# Nanobody contacts with chloroplastic protease Do-like 8

The target was protease Do-like 8 from flowering plants, possibly a single domain of it: MSYACQVVRAGLNIEIAPDLIANQLNVRNGALILQVPGNSLAAKAGLLPTTRGFAGNIVLGDIIEAVDGKPVRSKADLYKALDNYNIGDEVRLKIRRGNENMELSIALEEKDS

The starting nanobody, numbered sequentially along its chain, was: QVQLVESGGGLVQAGGSLRLACIASGRTKSIYEMAWFRQAPGKEREFVAAINFFGGNAYYGESVKGRFTISRDNAKNTVYLQMNRLKPEDTAVYFCAAEMFHRGGGGSPYPDVFWGQGTQVTVSS

Predicted structure:
């Protein structure tokens, strides 16, 4: 008989744009949110996904720029900033939404496997 | 939970102008884009114009470019459609639409869309 161990990691349960995609969308600083699953703590906290408008135009979602004061300049920065947190820990995100900056708090959950 | 009310429709002669207004009320804070569509009898609903709330970019259907202008009054949750040099083929019911971020369960990638009841525009030759 065999069994496997899994390392359970804390995360936001959101899809972040790869750097190439973010750059094509003129997002040069921060982590751009592409998708926010409806049942996620991220959705309940009010994080917004990237979507399309009536003419097929891209409408950018939230861009994460800091986690608990630690700057986030890219997708990799976001994941690094979250490495030291546990499931259930609350983090304070600095985000850009359109032309406005704001902060919100969100509890981390198990990363989707 | 969003209501859209159109106004400003009516009868106008070809070459004339009309200004439509759409007022959004209710839970309007998550609206990120509003648009005008139109539907003539026996035809499919046609995109006319849209305005994005995150920067104010405007988009137009090919048949109305250069003649129609969409604008927004941020303070009143109101979007306008200025229609100039009207033609008989612009005759239709004009509908206001609003898109807002989806907040339901299930992770849908599609926005919630709300529609007004429409206002008739008739352009006589």

The site centered on the target's T51–V59 segment, with L48 and P49 beside it and R97–N99 and the Q35–N39 loop nearby. Target F54 lay among binder E33, A35, F37, A97, E99 and V113, while the binder's own F54, in CDR2, rested on target V59, R97 and G98.

All structures and binding outcomes here are computed predictions, with no affinity measurements behind them. A script chose the replacements, applying each set to the parent, the best design up to that point.

## Around target F54

The first design combined Y32F, A97M, G107S and P109T. Binder Y32 had touched target T51 and V59, and A97 target F54; G107 and P109 had no steady partners. With these replacements, contact was predicted to weaken greatly, and no reliable pose emerged. Methionine may have crowded target F54, though its effect was not isolated.

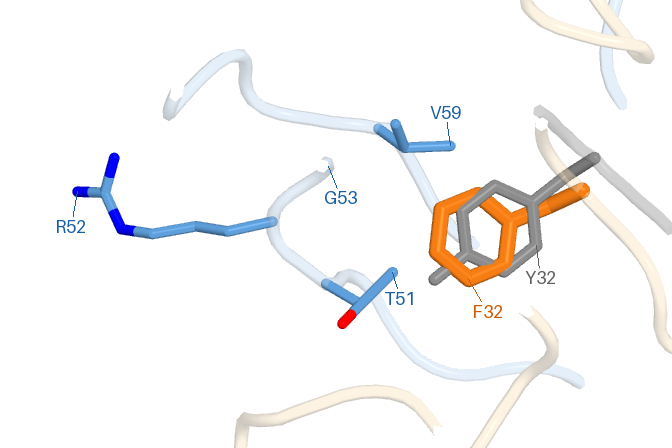
Y32F beside target T51, R52, G53 and V59, with the old side chain gray, the new one orange and the target blue. In every panel, a dashed line is a polar contact in that particular model; some don't hold up in repeat predictions, and the text doesn't count them.

E99R and G104S changed a glutamate lying against target F54 and a glycine grazing target G38. The complex was predicted to form more readily, and this design became the parent. Binder R99 covered target G53 as well as F54, while S104 made no steady contact. Arginine's longer reach was the likelier cause.

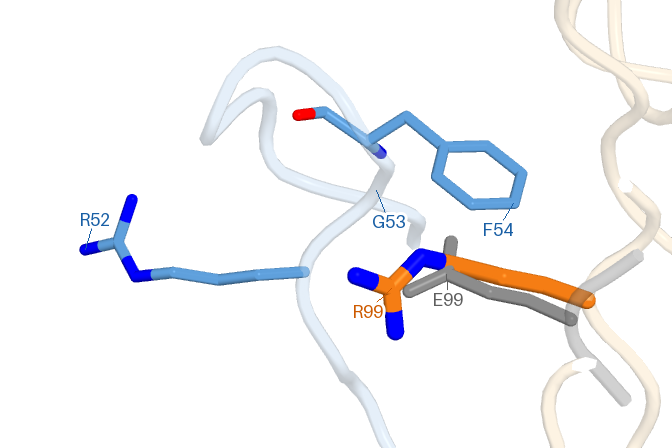
E99R with target R52, G53 and F54.

Next came E33T and G55A. Binder E33 had packed against target G53 and F54, hydrogen-bonding to the F54 backbone and to N57; G55 had brushed target N99. The design was a comparable predicted hit, and the parent stayed. T33 kept only the F54 packing, and the new alanine grazed target G98 and N99. Binder F54 left target G98, and R99 traded its G53 packing for hydrogen bonds to the target's R52 and G53 backbone, perhaps offsetting the losses.

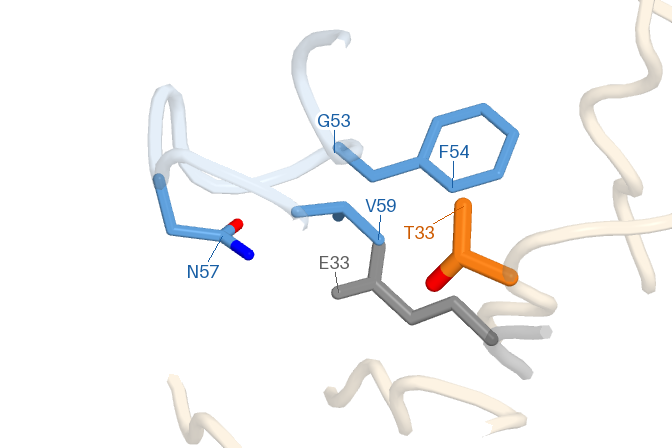
E33T with target G53, F54, N57 and V59.

## CDR2 and the target V59 patch

G55P and Y59R replaced the glycine near target N99 and a tyrosine resting on target A55 and N57. Modelled binding weakened, so neither was kept. R59 retained the tyrosine's partners and P55 only skimmed target G98 and N99, but binder E33 lost its bond to N57 and binder F54 its contact with G98. Proline's restricted backbone may have disturbed CDR2.

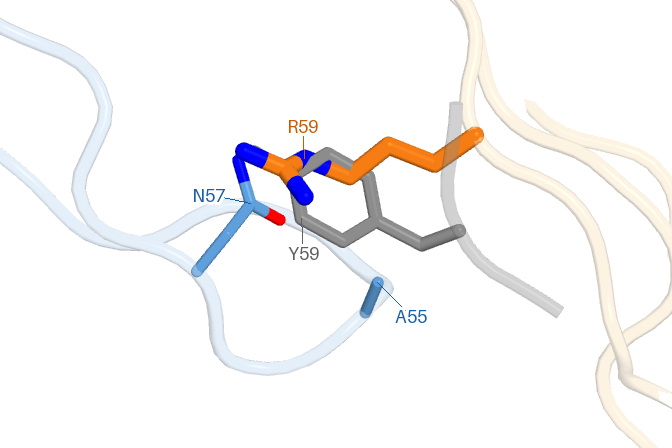
Y59R with target A55 and N57.

Y32N and F54V removed two binder rings, the first from target T51 and V59, the second from V59, R97 and G98. The complex was expected to form less readily, and the pose shifted. N32 hydrogen-bonded to T51 and still touched V59, but V54 reached only G98, and binder F101 left T51. The smaller side chains probably covered this patch less well.

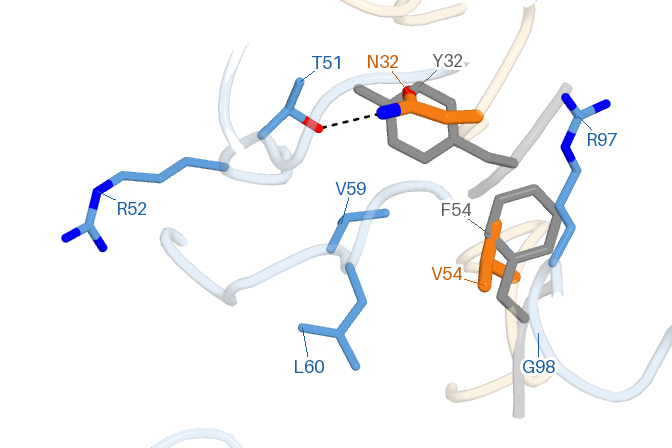
F54V and Y32N with target T51, R52, V59 and R97.

## Both sides of the target's T51–V59 segment

Another design carried E33Y, F54Y, Y59L and R99W. Binder E33 and R99 had flanked target G53 and F54, binder F54 had sat on V59, R97 and G98, and Y59 on A55 and N57. It was a far weaker predicted hit, with no dependable pose. Two new rings beside target F54 could have overfilled the space while removing the glutamate's hydrogen bonds.

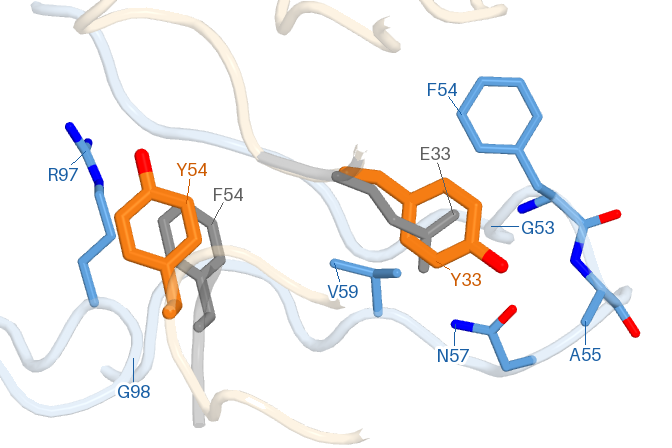
F54Y and E33Y, laid onto the parent's pose, with target G53, F54, N57 and V59.

F54L and Y59L altered the same CDR2 contacts, together with A97R and R99D, whose old residues both touched target F54. Computed binding weakened sharply, and the binder could not be placed with confidence. Burying arginine's charge beside a phenyl ring was a plausible cost, as was shortening residue 99.

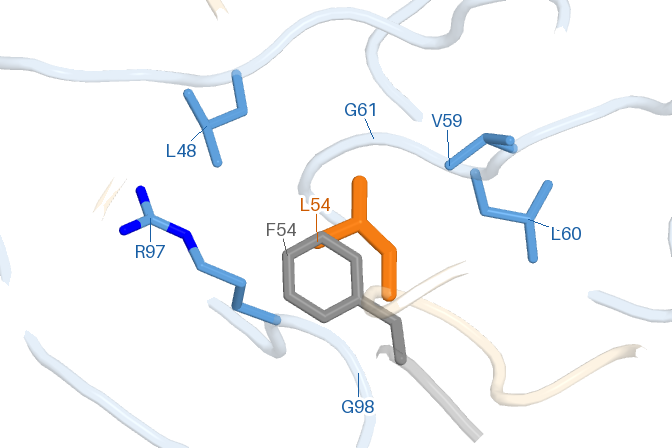
F54L with target L48, V59, R97 and G98.

A97F and R99L changed just those two neighbors of target F54, of which R99 also touched G53. The complex was predicted to form far less readily, without a trustworthy pose. Both new side chains were hydrophobic, suggesting that fit mattered more here than added nonpolar surface.

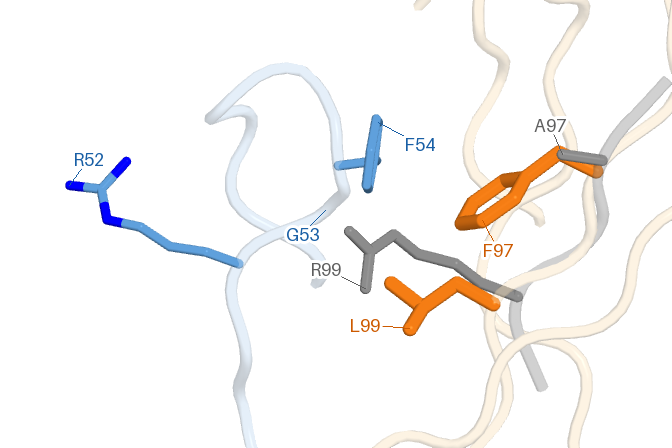
R99L and A97F with target R52, G53 and F54.

A35Y, A98L, R99Q and V113F all concerned residues touching target F54, A98 only faintly. This binder was a much weaker modelled hit and had no settled pose. With positions 35, 98 and 113 all enlarged, the target's ring may have had nowhere to sit.

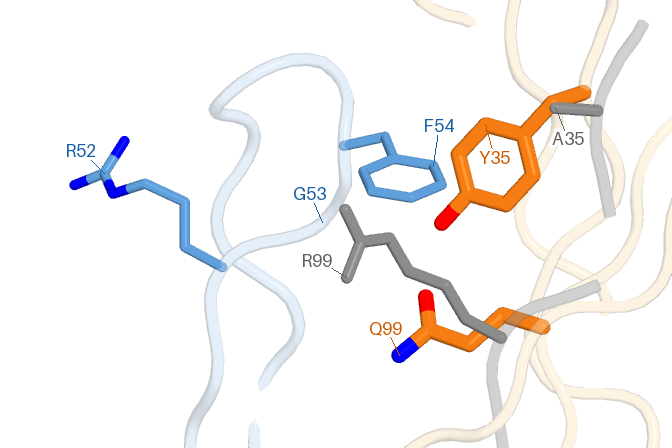
R99Q and A35Y with target R52, G53 and F54.

## The face formed by target L48, P49 and T51

Y32F and F101L altered the tyrosine on target T51 and V59 and the phenylalanine spanning L48, P49 and T51. Contact was predicted to weaken. F32 kept its partners, but L101 no longer reached T51; the bond from binder E33 to target N57 and the contact of binder F54 with G98 also disappeared. Leucine seemed too short for this face, although the missing tyrosine hydroxyl could have contributed.

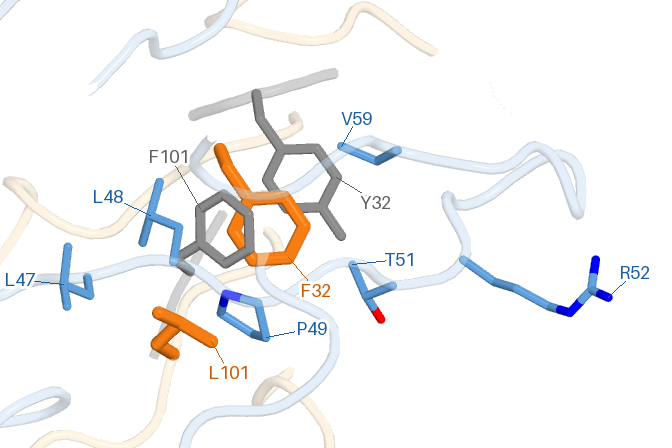
F101L and Y32F with target L48, P49, T51 and V59.

Y32R, G55R, A97L and A98G followed. Binder Y32 had covered target T51 and V59, G55 had grazed N99, and both alanines had met target F54, A98 lightly. The complex was expected to form less readily. R32 merely brushed target L48, V59 and L60, and binder F101 lost P49, while R55 bonded to the target's L25 backbone. L97 still packed on target F54 and G98 of the binder still grazed it, so some extra bulk at 97 could fit in this combination. Losing the ring at 32 may have been the main cost.

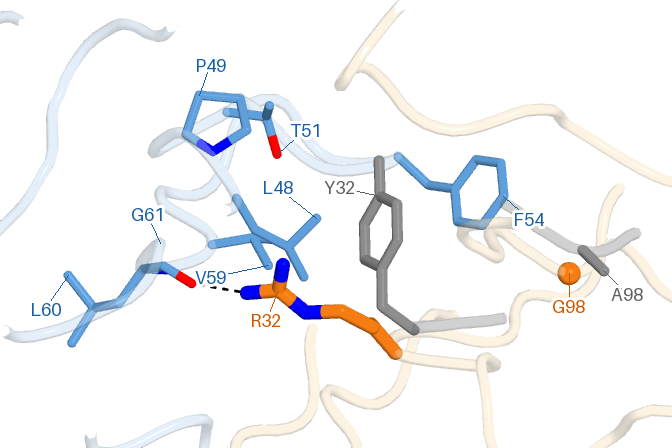
Y32R and A98G with target L48, T51, F54 and V59.

## CDR3 and its neighboring surfaces

G55V, F101Y, P109V and P111A were applied together. Binder F101 had covered target L48, P49 and T51; G55 had barely met N99, P111 had barely met T51, and P109 had no steady partner. The design was a far stronger predicted hit and became the parent.

V109 packed on target V36 and P49 and formed a backbone hydrogen bond with V36, plausibly because valine has the amide hydrogen that proline lacks. V55 took over target G98 from binder F54, while Y101 and A111 kept their predecessors' contacts. Binder Y32 and R99 bonded to the target's R52 backbone, and R103 packed on G38. The new anchor at 109 was an appealing explanation, but no replacement was tested alone.

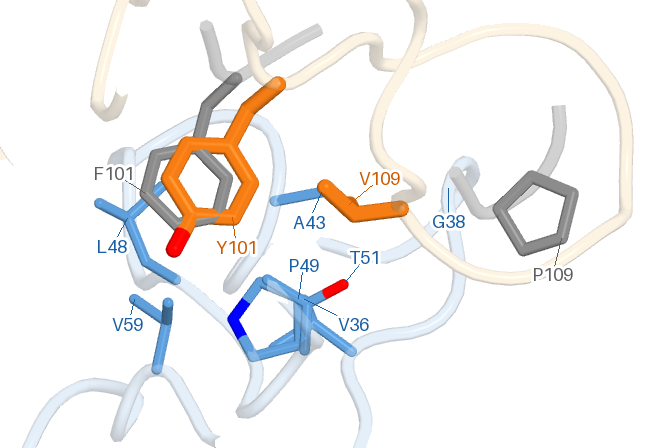
F101Y and P109V with target V36, L48, P49 and T51.

A35R and Y101T replaced the alanine against target F54 and the ring over L48, P49 and T51. Modelled binding fell steeply, leaving no credible pose. Arginine probably crowded target F54, and threonine could hardly have covered the tyrosine's footprint; either might have sufficed.

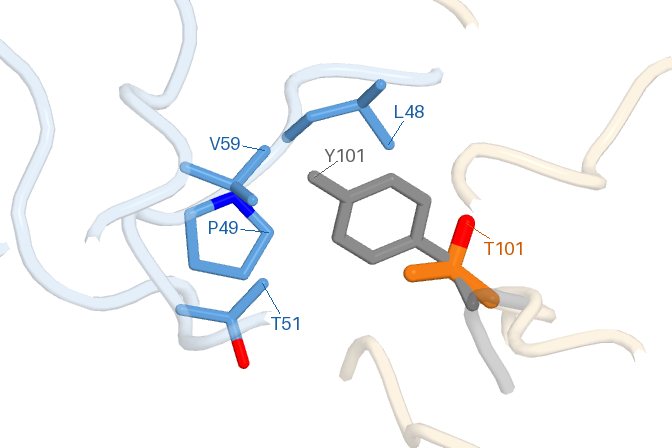
Y101T, laid onto the parent's pose, with target L48, P49, T51 and V59.

G105P and S108P changed a glycine skimming target G38 and N39 and a serine hydrogen-bonded to target Q35. The complex was predicted to form more readily, making this the new parent. P105 grazed N39, P108 lay lightly along Q35–G38 without the serine's bond, and binder R103 left G38. These contacts did not explain the gain; the prolines may have stiffened the glycine-rich loop in a useful shape.

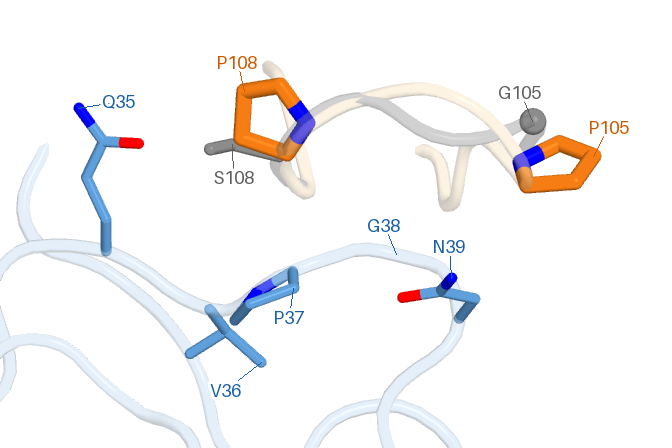
S108P and G105P with the target's Q35–N39 loop.

Y101T, G107L, P108T and V113L came next. Binder Y101 had covered target L48, P49 and T51, G107 had bonded backbone to backbone with G38, P108 had skimmed Q35–G38, and V113 had touched target F54. This was a far weaker predicted hit whose pose remained uncertain. It shared Y101T with an earlier steep loss, again implicating the ring, though leucine might also have distorted the backbone at 107.

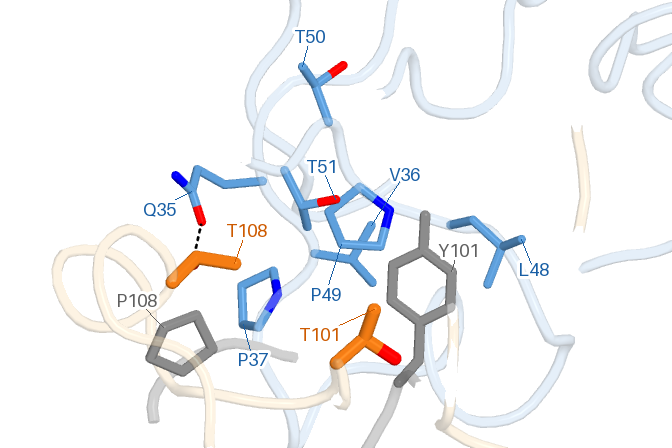
Y101T and P108T with target Q35, V36, P49 and T51.

R99M and V113P replaced two neighbors of target F54, the arginine also touching G53 and bonding to the R52 backbone. Predicted binding was about unchanged, and the parent stayed. M99 and P113 both packed on target F54, although the arginine's other contacts vanished. Methionine's long, flexible chain may have preserved the packing that mattered.

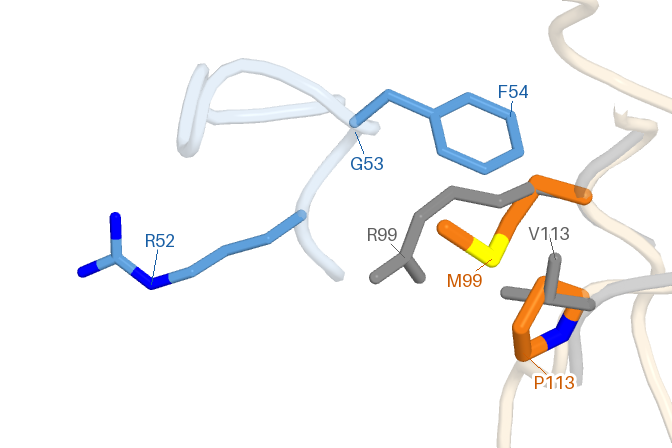
R99M and V113P with target R52, G53 and F54.

## What the predictions favor

The best design carried G55V, E99R, F101Y, G104S, G105P, S108P, P109V and P111A. It had a confidently modelled interface and far better predicted binding than the start: QVQLVESGGGLVQAGGSLRLACIASGRTKSIYEMAWFRQAPGKEREFVAAINFFVGNAYYGESVKGRFTISRDNAKNTVYLQMNRLKPEDTAVYFCAARMYHRSPGGPVYADVFWGQGTQVTVSS

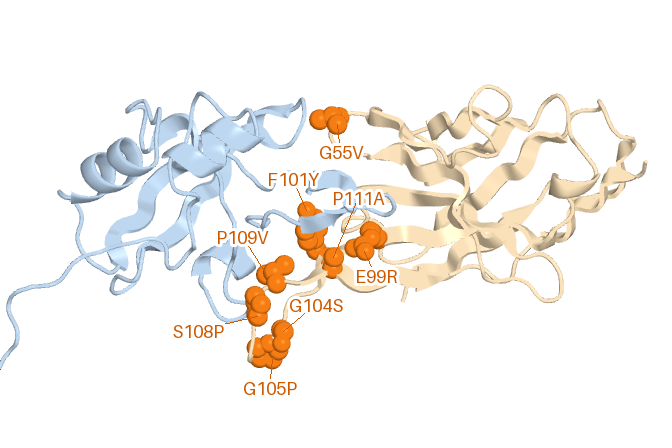
The final complex, with the target pale blue, the binder pale orange and side chains changed from the start as orange spheres.

The predictions favored a snug pocket for target F54, lined by binder A35, F37, A50, A97 and V113, with a long, flexible side chain such as arginine at 99. E33 supplied hydrogen bonds, although a threonine design held level. Around the pocket, they favored aromatic binder residues: Y32 on target T51 and V59, F54 on L48, V59 and R97, F47 and Y59 on A55, and Y101 across L48, P49 and T51. Binder V55 added packing on target G98.

Along the target's V36–G38 loop, they favored backbone hydrogen bonds from binder G107 and V109, with prolines at 105 and 108. Because replacements came in groups, these preferences remain inferences, but the changes to avoid were bulky or charged residues at 35 and 97 and loss of the rings at 32, 54 or 101.